# Mutating an antibody Fv against a Bacillota glutaredoxin

The target is glutaredoxin from Bacillota: MKLELFGFETCPFCKVVRAEIAAQGRTDVTEYDIYKDDEAYNRLITVGGKEQCPCLFVDDKPLYESAEIIRFLKEHPQA

The starting Fv, with its heavy and light chains each numbered sequentially: VH: QVQLKESGPGLVAPSQSLSITCTVSGFSLSNYLVHWVRQPPGKGLEWLGVIWASEGPLYNSALMSRLSINRDNSKSQVFLKLNSLQTDDTAIYYCARAVNIRALRLGYWGQGTLVTVSA VL: DIQMTQSPASLSASVGETVTITCRASENIDDYLAWYQHKQGKSPQLLVYNANNLKEGVPSRFSGSGSGTQFSLKINSLQPEDFGSYYCQHEYDIAFTFGGGTKLEIK

Backbone model:
Amino acid sequence: MKLELFGFETCPFCKVVRAEIAAQGRTDVTEYDIYKDDEAYNRLITVGGKEQCPCLFVDDKPLYESAEIIRFLKEHPQA
Amino acid sequence: QVQLKESGPGLVAPSQSLSITCTVSGFSLSNYLVHWVRQPPGKGLEWLGVIWASEGPLYNSALMSRLSINRDNSKSQVFLKLNSLQTDDTAIYYCARAVNIRALRLGYWGQGTLVTVSA
Amino acid sequence: DIQMTQSPASLSASVGETVTITCRASENIDDYLAWYQHKQGKSPQLLVYNANNLKEGVPSRFSGSGSGTQFSLKINSLQPEDFGSYYCQHEYDIAFTFGGGTKLEIK
């Protein structure tokens, strides 16, 4: 299962998702900063479909909303 | 061109609720954050909260028990509601848009609307 | 919440003088700080973002500096249109608090 989190450093909703990742001690989430990476920004817009952060891509499918992302991460702990 | 305009009641009695509408043009609410800021007479700017496209709202913790922010994308409107008004809620109320999703800096402001809370 | 302490609260100066306004954050906010100008009867205007970047159209006599917890706005060679109030605001985390403001008056 491939997990990719799109966000930016000061995004308050991104911070709560990153806090969940850190609390689980998980290492299976690749993070992209849409402020610093134009290709990540373009993928968020074109494949994700919303100019909104955070977005977790789960096997290339977008999952929006920090609460939904946190619920997903709690339901699918790192193996 | 990006524009925001606040419309409010002007005068409201204490203990009642305040409702202000921010009407926007020149951009889609589905793509941008909108913030609320107020300035009481003789005092500085106070950040109230923000609403995101489909996330939020987030509030100033000092006011969050009385404050709600909502939006209607089809009407290009953002709404501020403040309950249990006191006279120190008298202020000029502004809505403002962040420059873009990558930053929270407030590049576009409405003209402001004065709300006076008085018996 | 991150507190922003701005000084001085008021400042009198003459046209042509140079002034400096300071802002201190209660915790490290890196360079996530913006400066606004607010003239009575008008809406606030963004001057500086990310501590030292001038917004397009802002005169070069304005400059911002600092990082971490200490920040300054400098206005060289004051013009009549520069009188008004100035606010810092951090953009680091919620709540996005403003400083208490500095009222810049003509001497």

All structures here are models, so every effect on binding is a prediction rather than a measurement.

1. Do heavy S54I, heavy R102L and light Y32R together damage predicted binding? They do; it suffers badly. In the starting design, heavy S54 in CDR-H2 hydrogen-bonds to target Q52 and E65. Heavy R102 in CDR-H3 forms a salt bridge with target D38, bonds to the backbone of I34 and lies against I34, Y35 and Y41. Light Y32 in CDR-L1 bonds to target E9. Isoleucine and leucine cannot make side-chain hydrogen bonds, which may matter, but the variant has no reliable pose and no single mutation can be blamed. The starting design remains the current lead.

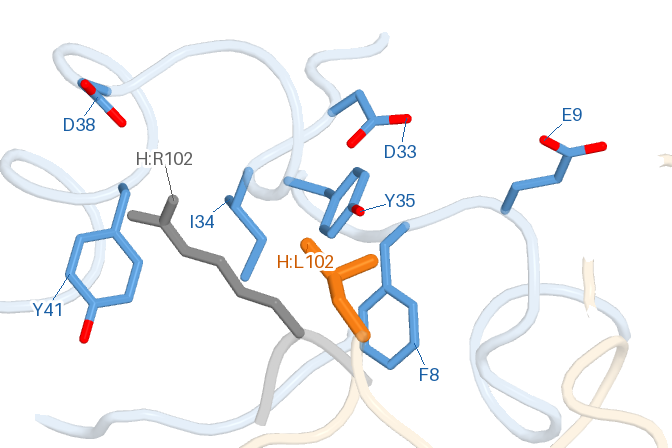
Heavy R102L is overlaid on the earlier pose near target I34, Y35, D38 and Y41, with the old side chain gray, the new one orange and target residues blue. Only one of the repeated predictions is pictured each time, with dashes for its possible hydrogen bonds; the text goes by what most predictions agree on, which may be fewer bonds.

2. Can the heavy Y32H variant out-bind the current lead in the model? Yes, it can. Neither tyrosine nor histidine at this CDR-H1 position keeps steady contact with the target, so the effect appears indirect. Heavy I101 gains packing with target F8 and a backbone hydrogen bond to Y35, and heavy S54 settles against target E65. Like-charge pairings also disappear, between heavy E55 and target E65 and between light D30 and target E9. The smaller ring may let neighboring loops seat better. Heavy Y32H is carried forward.

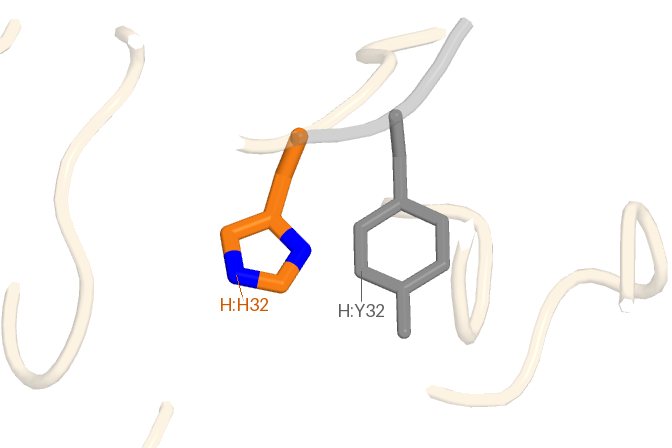
Heavy Y32H is shown with no target residue near enough to draw.

3. Is the binder predicted to bind better with heavy A53V and heavy L104I? No, worse. In CDR-H2, the backbone hydrogen bond from heavy A53 to target Q52 gives way to packing by valine. In CDR-H3, heavy L104 only grazes target Y35, and isoleucine makes no lasting contact. Heavy E55 also comes near the like charge of target E65 again. Both new side chains branch close to the backbone and could distort their loops, though their effects cannot be separated. Neither is kept.

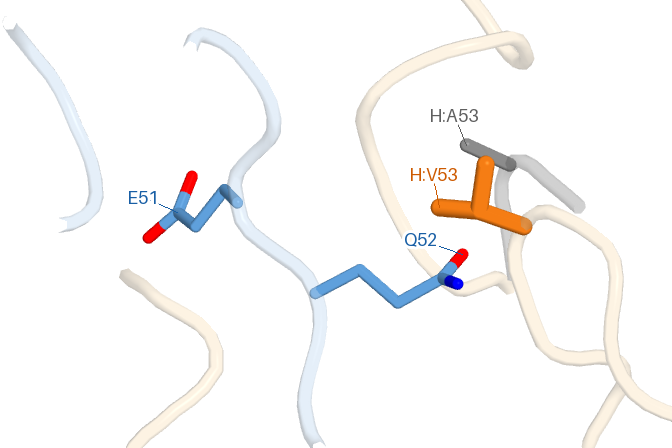
Heavy A53V is shown beside target E51 and Q52.

4. Is the heavy G56P variant expected to bind more tightly than the current lead? Yes, more tightly. Glycine at this CDR-H2 position hardly reaches target F13, whereas proline rests against the aromatic ring. Heavy A53 also gains packing with target Q52. Proline offers a nonpolar surface and restricts the backbone, so it plausibly both covers F13 and steadies the loop. Heavy G56P joins the current lead.

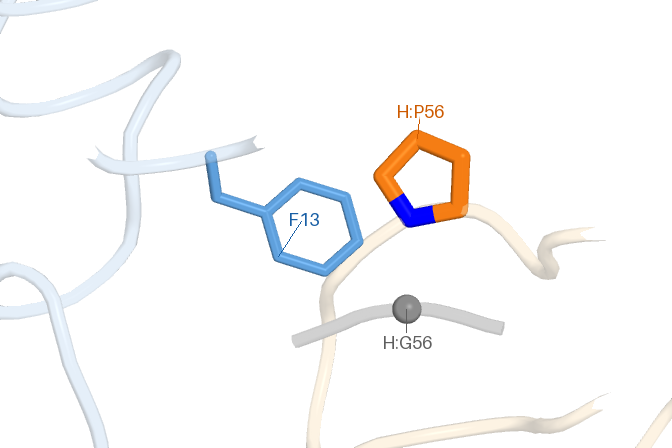
Heavy G56P is shown with target F13.

5. Does heavy S54E improve predicted binding, or is it a liability? It's a severe liability. Serine hydrogen-bonds to target E65. Glutamate still lies against that residue, but replaces the bond with a negative charge beside another negative charge, the likely cause of the loss. Farther away, heavy I101 loses its packing with target Y41 and its backbone bond to E51, suggesting that the disturbance spreads. Heavy S54 stays.

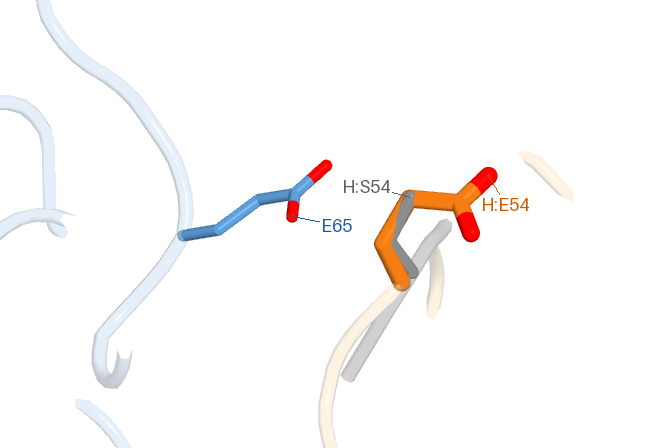
Heavy S54E is shown next to target E65.

6. Do heavy A53Y, heavy S54P and light I94N harm binding in the model? They do, by a wide margin. Heavy Y53 makes a backbone bond to target Q52 where alanine packed against it. Heavy P54 still touches target E65 but has no hydroxyl to bond with it. In CDR-L3, light I94 lay against target F8, while the polar asparagine sits against P12. Heavy W52 also loses contact with target Q52 and C53, and heavy E55 its packing with S66. A reshaped CDR-H2 may be responsible, but the light mutation could contribute. All three are dropped.

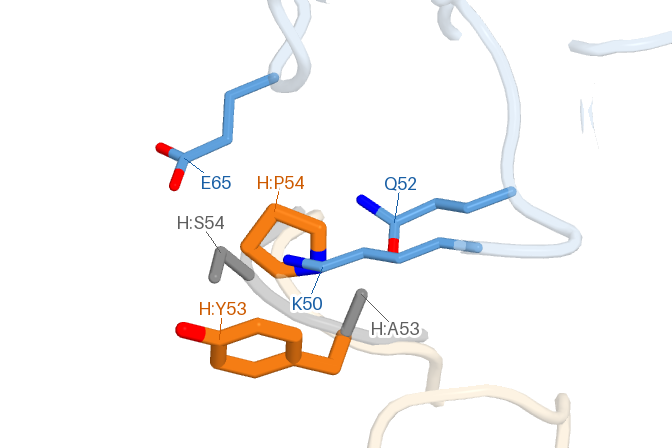
Heavy S54P and A53Y are shown with target K50, Q52 and E65.

7. Can the heavy A53G variant beat the current lead's predicted binding? No, it falls short. Alanine packs against target Q52, and glycine scarcely reaches it. Although light Y32 gains a hydrogen bond to target E9, heavy I101 loses its backbone bonds to target Y35 and E51, and light Y92 loses its bond to T10. Removing the methyl group probably costs both local fit and loop stiffness. Heavy A53 is retained.

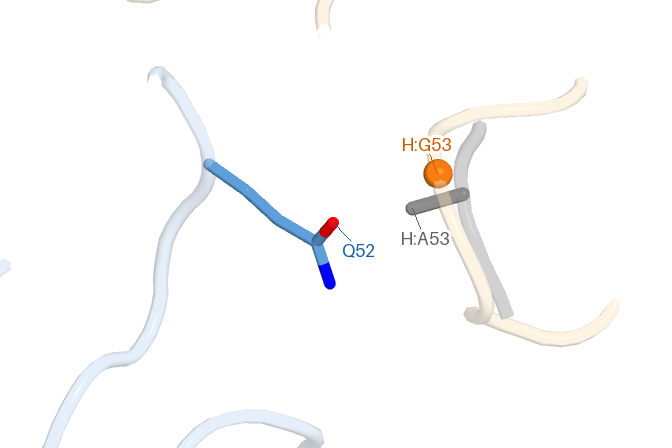
Heavy A53G is shown beside target Q52.

8. Does the modeled binder bind better with heavy W52Q, light I94L and light F96L? Yes, better. Heavy W52 in CDR-H2 covers target F8, F13, Q52 and C53, and glutamine keeps only F13. Light L94, however, reaches target P12 and F13 as well as the F8 that isoleucine touched. Light position 96 in CDR-L3 has no steady contact either way. New backbone bonds link heavy N31 to target E51 and heavy A53 to target Q52, the latter replacing packing. Shedding bulk may let the loops approach differently while leucine covers the nonpolar patch, but the credit belongs to the set. All three are carried forward.

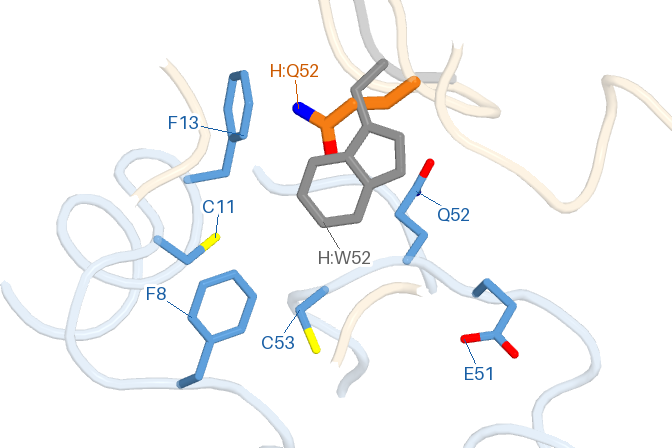
Heavy W52Q is shown among target F8, C11, F13, E51, Q52 and C53.

9. With heavy E55Y, heavy I101W and light L94N, is the variant predicted to bind more tightly than the current lead? No, far less tightly. Heavy E55 in CDR-H2 hydrogen-bonds to the side chain and backbone of target S66. Heavy I101 in CDR-H3 nestles among target F8, I34, Y41, E51 and Q52, and light L94 covers F8, P12 and F13. Large rings may not fit the two heavy sites, and asparagine is a poor match for a nonpolar patch. With no dependable pose for the variant, these explanations remain guesses. The current lead is unchanged.

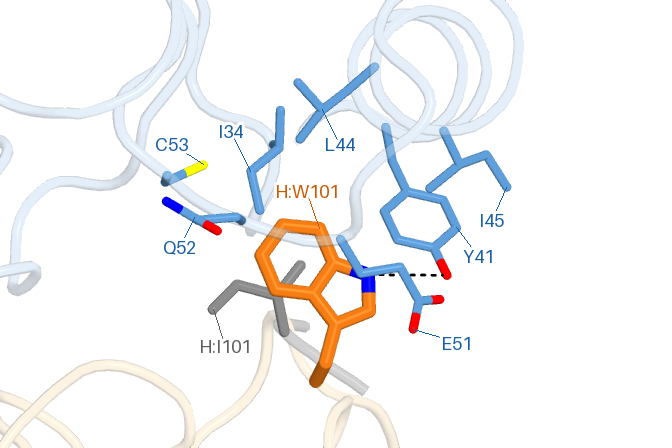
Heavy I101W is shown with target I34, Y41, L44, I45, E51, Q52 and C53.

10. Are heavy E55D, heavy L104V and light Y32K a gain for predicted binding, or a liability? They are a major liability. Aspartate keeps the charge of heavy E55 but is shorter, so it may miss target S66 and pack less against F13, Q52 and E65. Lysine removes the light Y32 ring that now rests on target Y35, while valine shortens heavy L104, which only brushes that residue. The model cannot place the variant with confidence, and the cause is unresolved. None is kept.

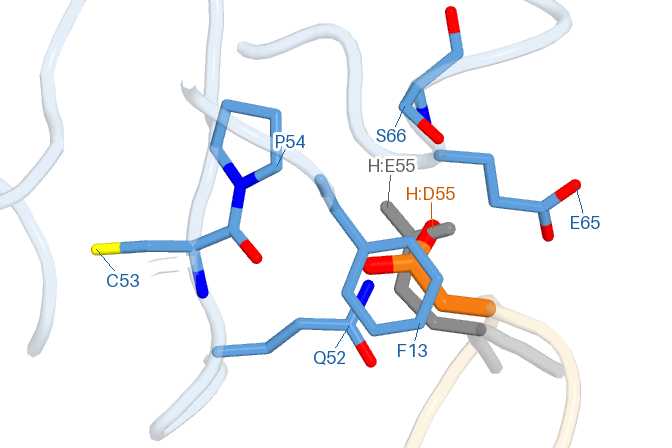
Heavy E55D is overlaid on the earlier pose near target F13, Q52, E65 and S66.

11. Do heavy L58Y, heavy R102I and light Y92F weaken predicted binding? They do, sharply. Heavy L58 in CDR-H2 lies against target P12 and F13, where tyrosine would add bulk. Isoleucine cannot reproduce the salt bridge from heavy R102 to target D38. Light Y92 in CDR-L3 packs against target T10 and bonds to it through the backbone, which phenylalanine could in principle also do. As in round 1, a variant lacking the arginine has no trustworthy pose, but in neither round is that mutation isolated. The set is discarded.

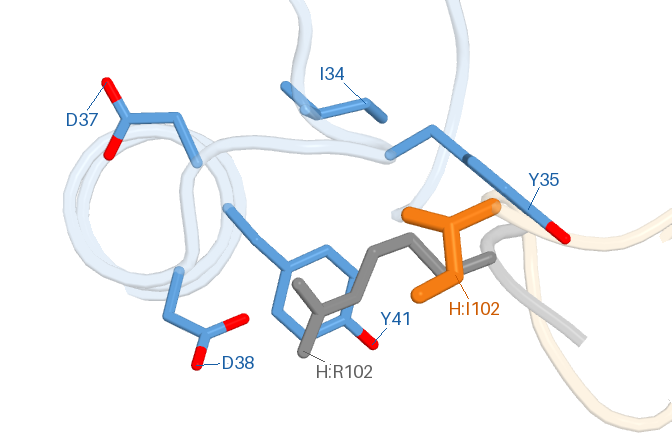
Heavy R102I is shown with target I34, Y35, D37, D38 and Y41.

12. Can heavy A53G, now alongside the round 8 mutations, out-bind the current lead in the model? No, it falls short. Alanine makes a backbone bond to target Q52, while glycine only skims target Q52 and E65. Heavy S54 shifts its backbone bond from target Q52 to E65, heavy E55 gains a backbone bond to E65 but approaches its like charge, and heavy N31 loses its bond to target E51. The loop seems to slip without the methyl group. Alanine stays.

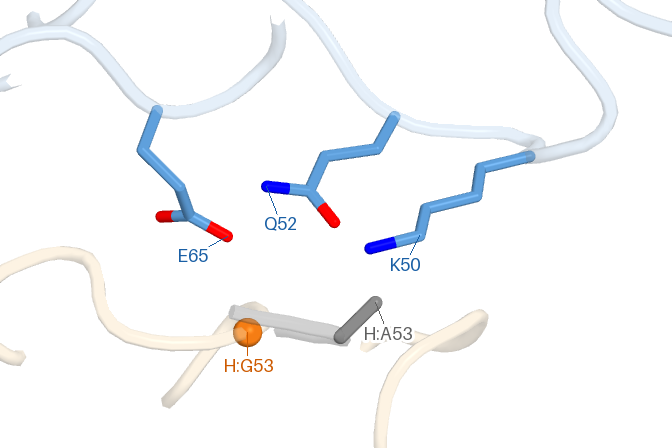
Heavy A53G is shown near target K50, Q52 and E65.

13. Is the binder expected to bind better with heavy N31K and heavy L33S? Yes, better. In CDR-H1, heavy K31 keeps the same backbone-to-backbone bond with target E51 that asparagine made, and heavy S33, like leucine, only grazes E51. The gains lie nearby: heavy S30 makes a backbone bond to target K50, heavy H32 packs against E51, and heavy A53 meets K50. The smaller serine may let the loop sit closer. Lysine could suit the acidic E51, but no salt bridge appears, and neither mutation is tested alone. Both enter the current lead.

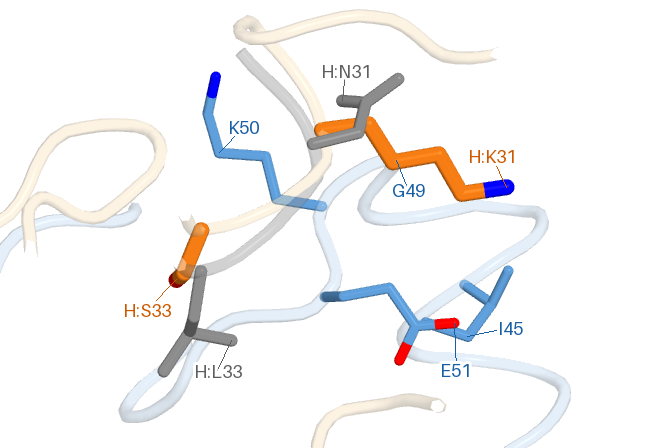
Heavy N31K and L33S are shown with target I45, G49, K50 and E51.

14. Does the variant with heavy K31N, Q52Y and I101K bind more tightly than the current lead in the model? No, much less tightly, and its pose is uncertain. Asparagine at heavy 31 has already supported the backbone bond to target E51. Tyrosine restores bulk at heavy 52, where glutamine now makes only faint contact with target F13 and Q52. Lysine puts a charge where heavy I101 lies among target F8, I34 and Y41. Burying that charge is a plausible cost, though unproven in this combination. All three are left out.

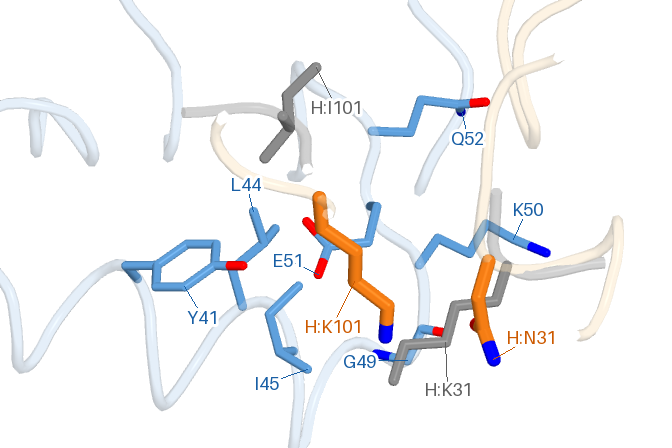
Heavy I101K and K31N are overlaid on the earlier pose near target Y41, K50, E51 and Q52.

15. Does heavy N100I help predicted binding, or is it a liability? It's a liability. Asparagine at this CDR-H3 position lightly touches target Y41 and E51, whereas isoleucine packs against I34 and E51 and makes a backbone bond to E51. Heavy R97 even gains a salt bridge with target E51. Yet heavy I101 loses its packing with target F8 and I34 and its backbone bond to Y35. The new isoleucine appears to displace its neighbor from contacts that are worth more. Heavy N100 stays.

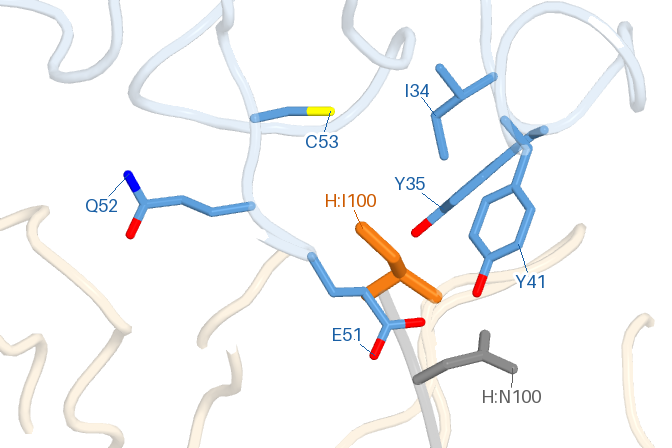
Heavy N100I is shown with target I34, Y35, Y41, E51, Q52 and C53.

The best design overall comes from round 13 and carries heavy N31K, Y32H, L33S, W52Q and G56P with light I94L and F96L. It has a confidently modeled interface and is predicted to bind far better than the start.

Its sequence is: VH: QVQLKESGPGLVAPSQSLSITCTVSGFSLSKHSVHWVRQPPGKGLEWLGVIQASEPPLYNSALMSRLSINRDNSKSQVFLKLNSLQTDDTAIYYCARAVNIRALRLGYWGQGTLVTVSA VL: DIQMTQSPASLSASVGETVTITCRASENIDDYLAWYQHKQGKSPQLLVYNANNLKEGVPSRFSGSGSGTQFSLKINSLQPEDFGSYYCQHEYDLALTFGGGTKLEIK

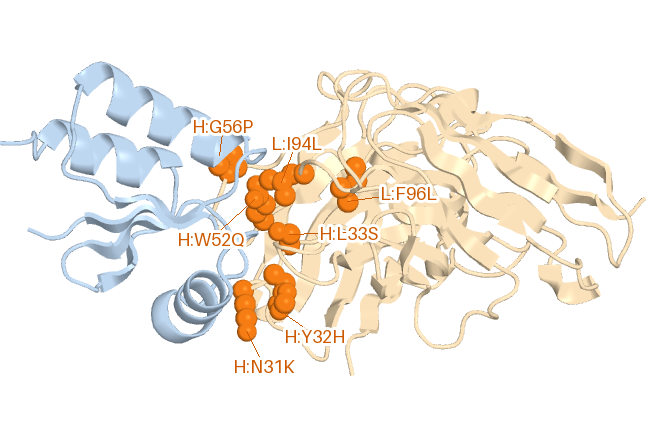
The final complex is shown with the target pale blue, the binder pale orange and the side chains that differ from the start as orange spheres.

For this target, the predictions favor compact nonpolar side chains over P12 and F13, supplied by proline at heavy 56 and leucines at heavy 58 and light 94. Along target K50, E51 and Q52, they favor close backbone hydrogen bonding from CDR-H1 and CDR-H2, with histidine at heavy 32, alanine at heavy 53 and a small hydrogen-bonding serine at heavy 54. Tryptophan at heavy 52 is dispensable, at least alongside the light-chain leucines.

The favored design also keeps glutamate at heavy 55 reaching target S66, isoleucine at heavy 101 among target F8, I34 and Y41, and arginine at heavy 102 paired with target D38. Light Y32 and Y92 add packing against target Y35 and T10. These residues change only in combinations, so their individual importance is inferred from their contacts.

The predictions argue most clearly against a negative charge at heavy 54 beside target E65, glycine at heavy 53, and isoleucine at heavy 100, where new contacts come at the expense of heavy I101. More tentatively, they disfavor larger side chains at heavy 53, bulk or charge at heavy 101, and asparagine at light 94.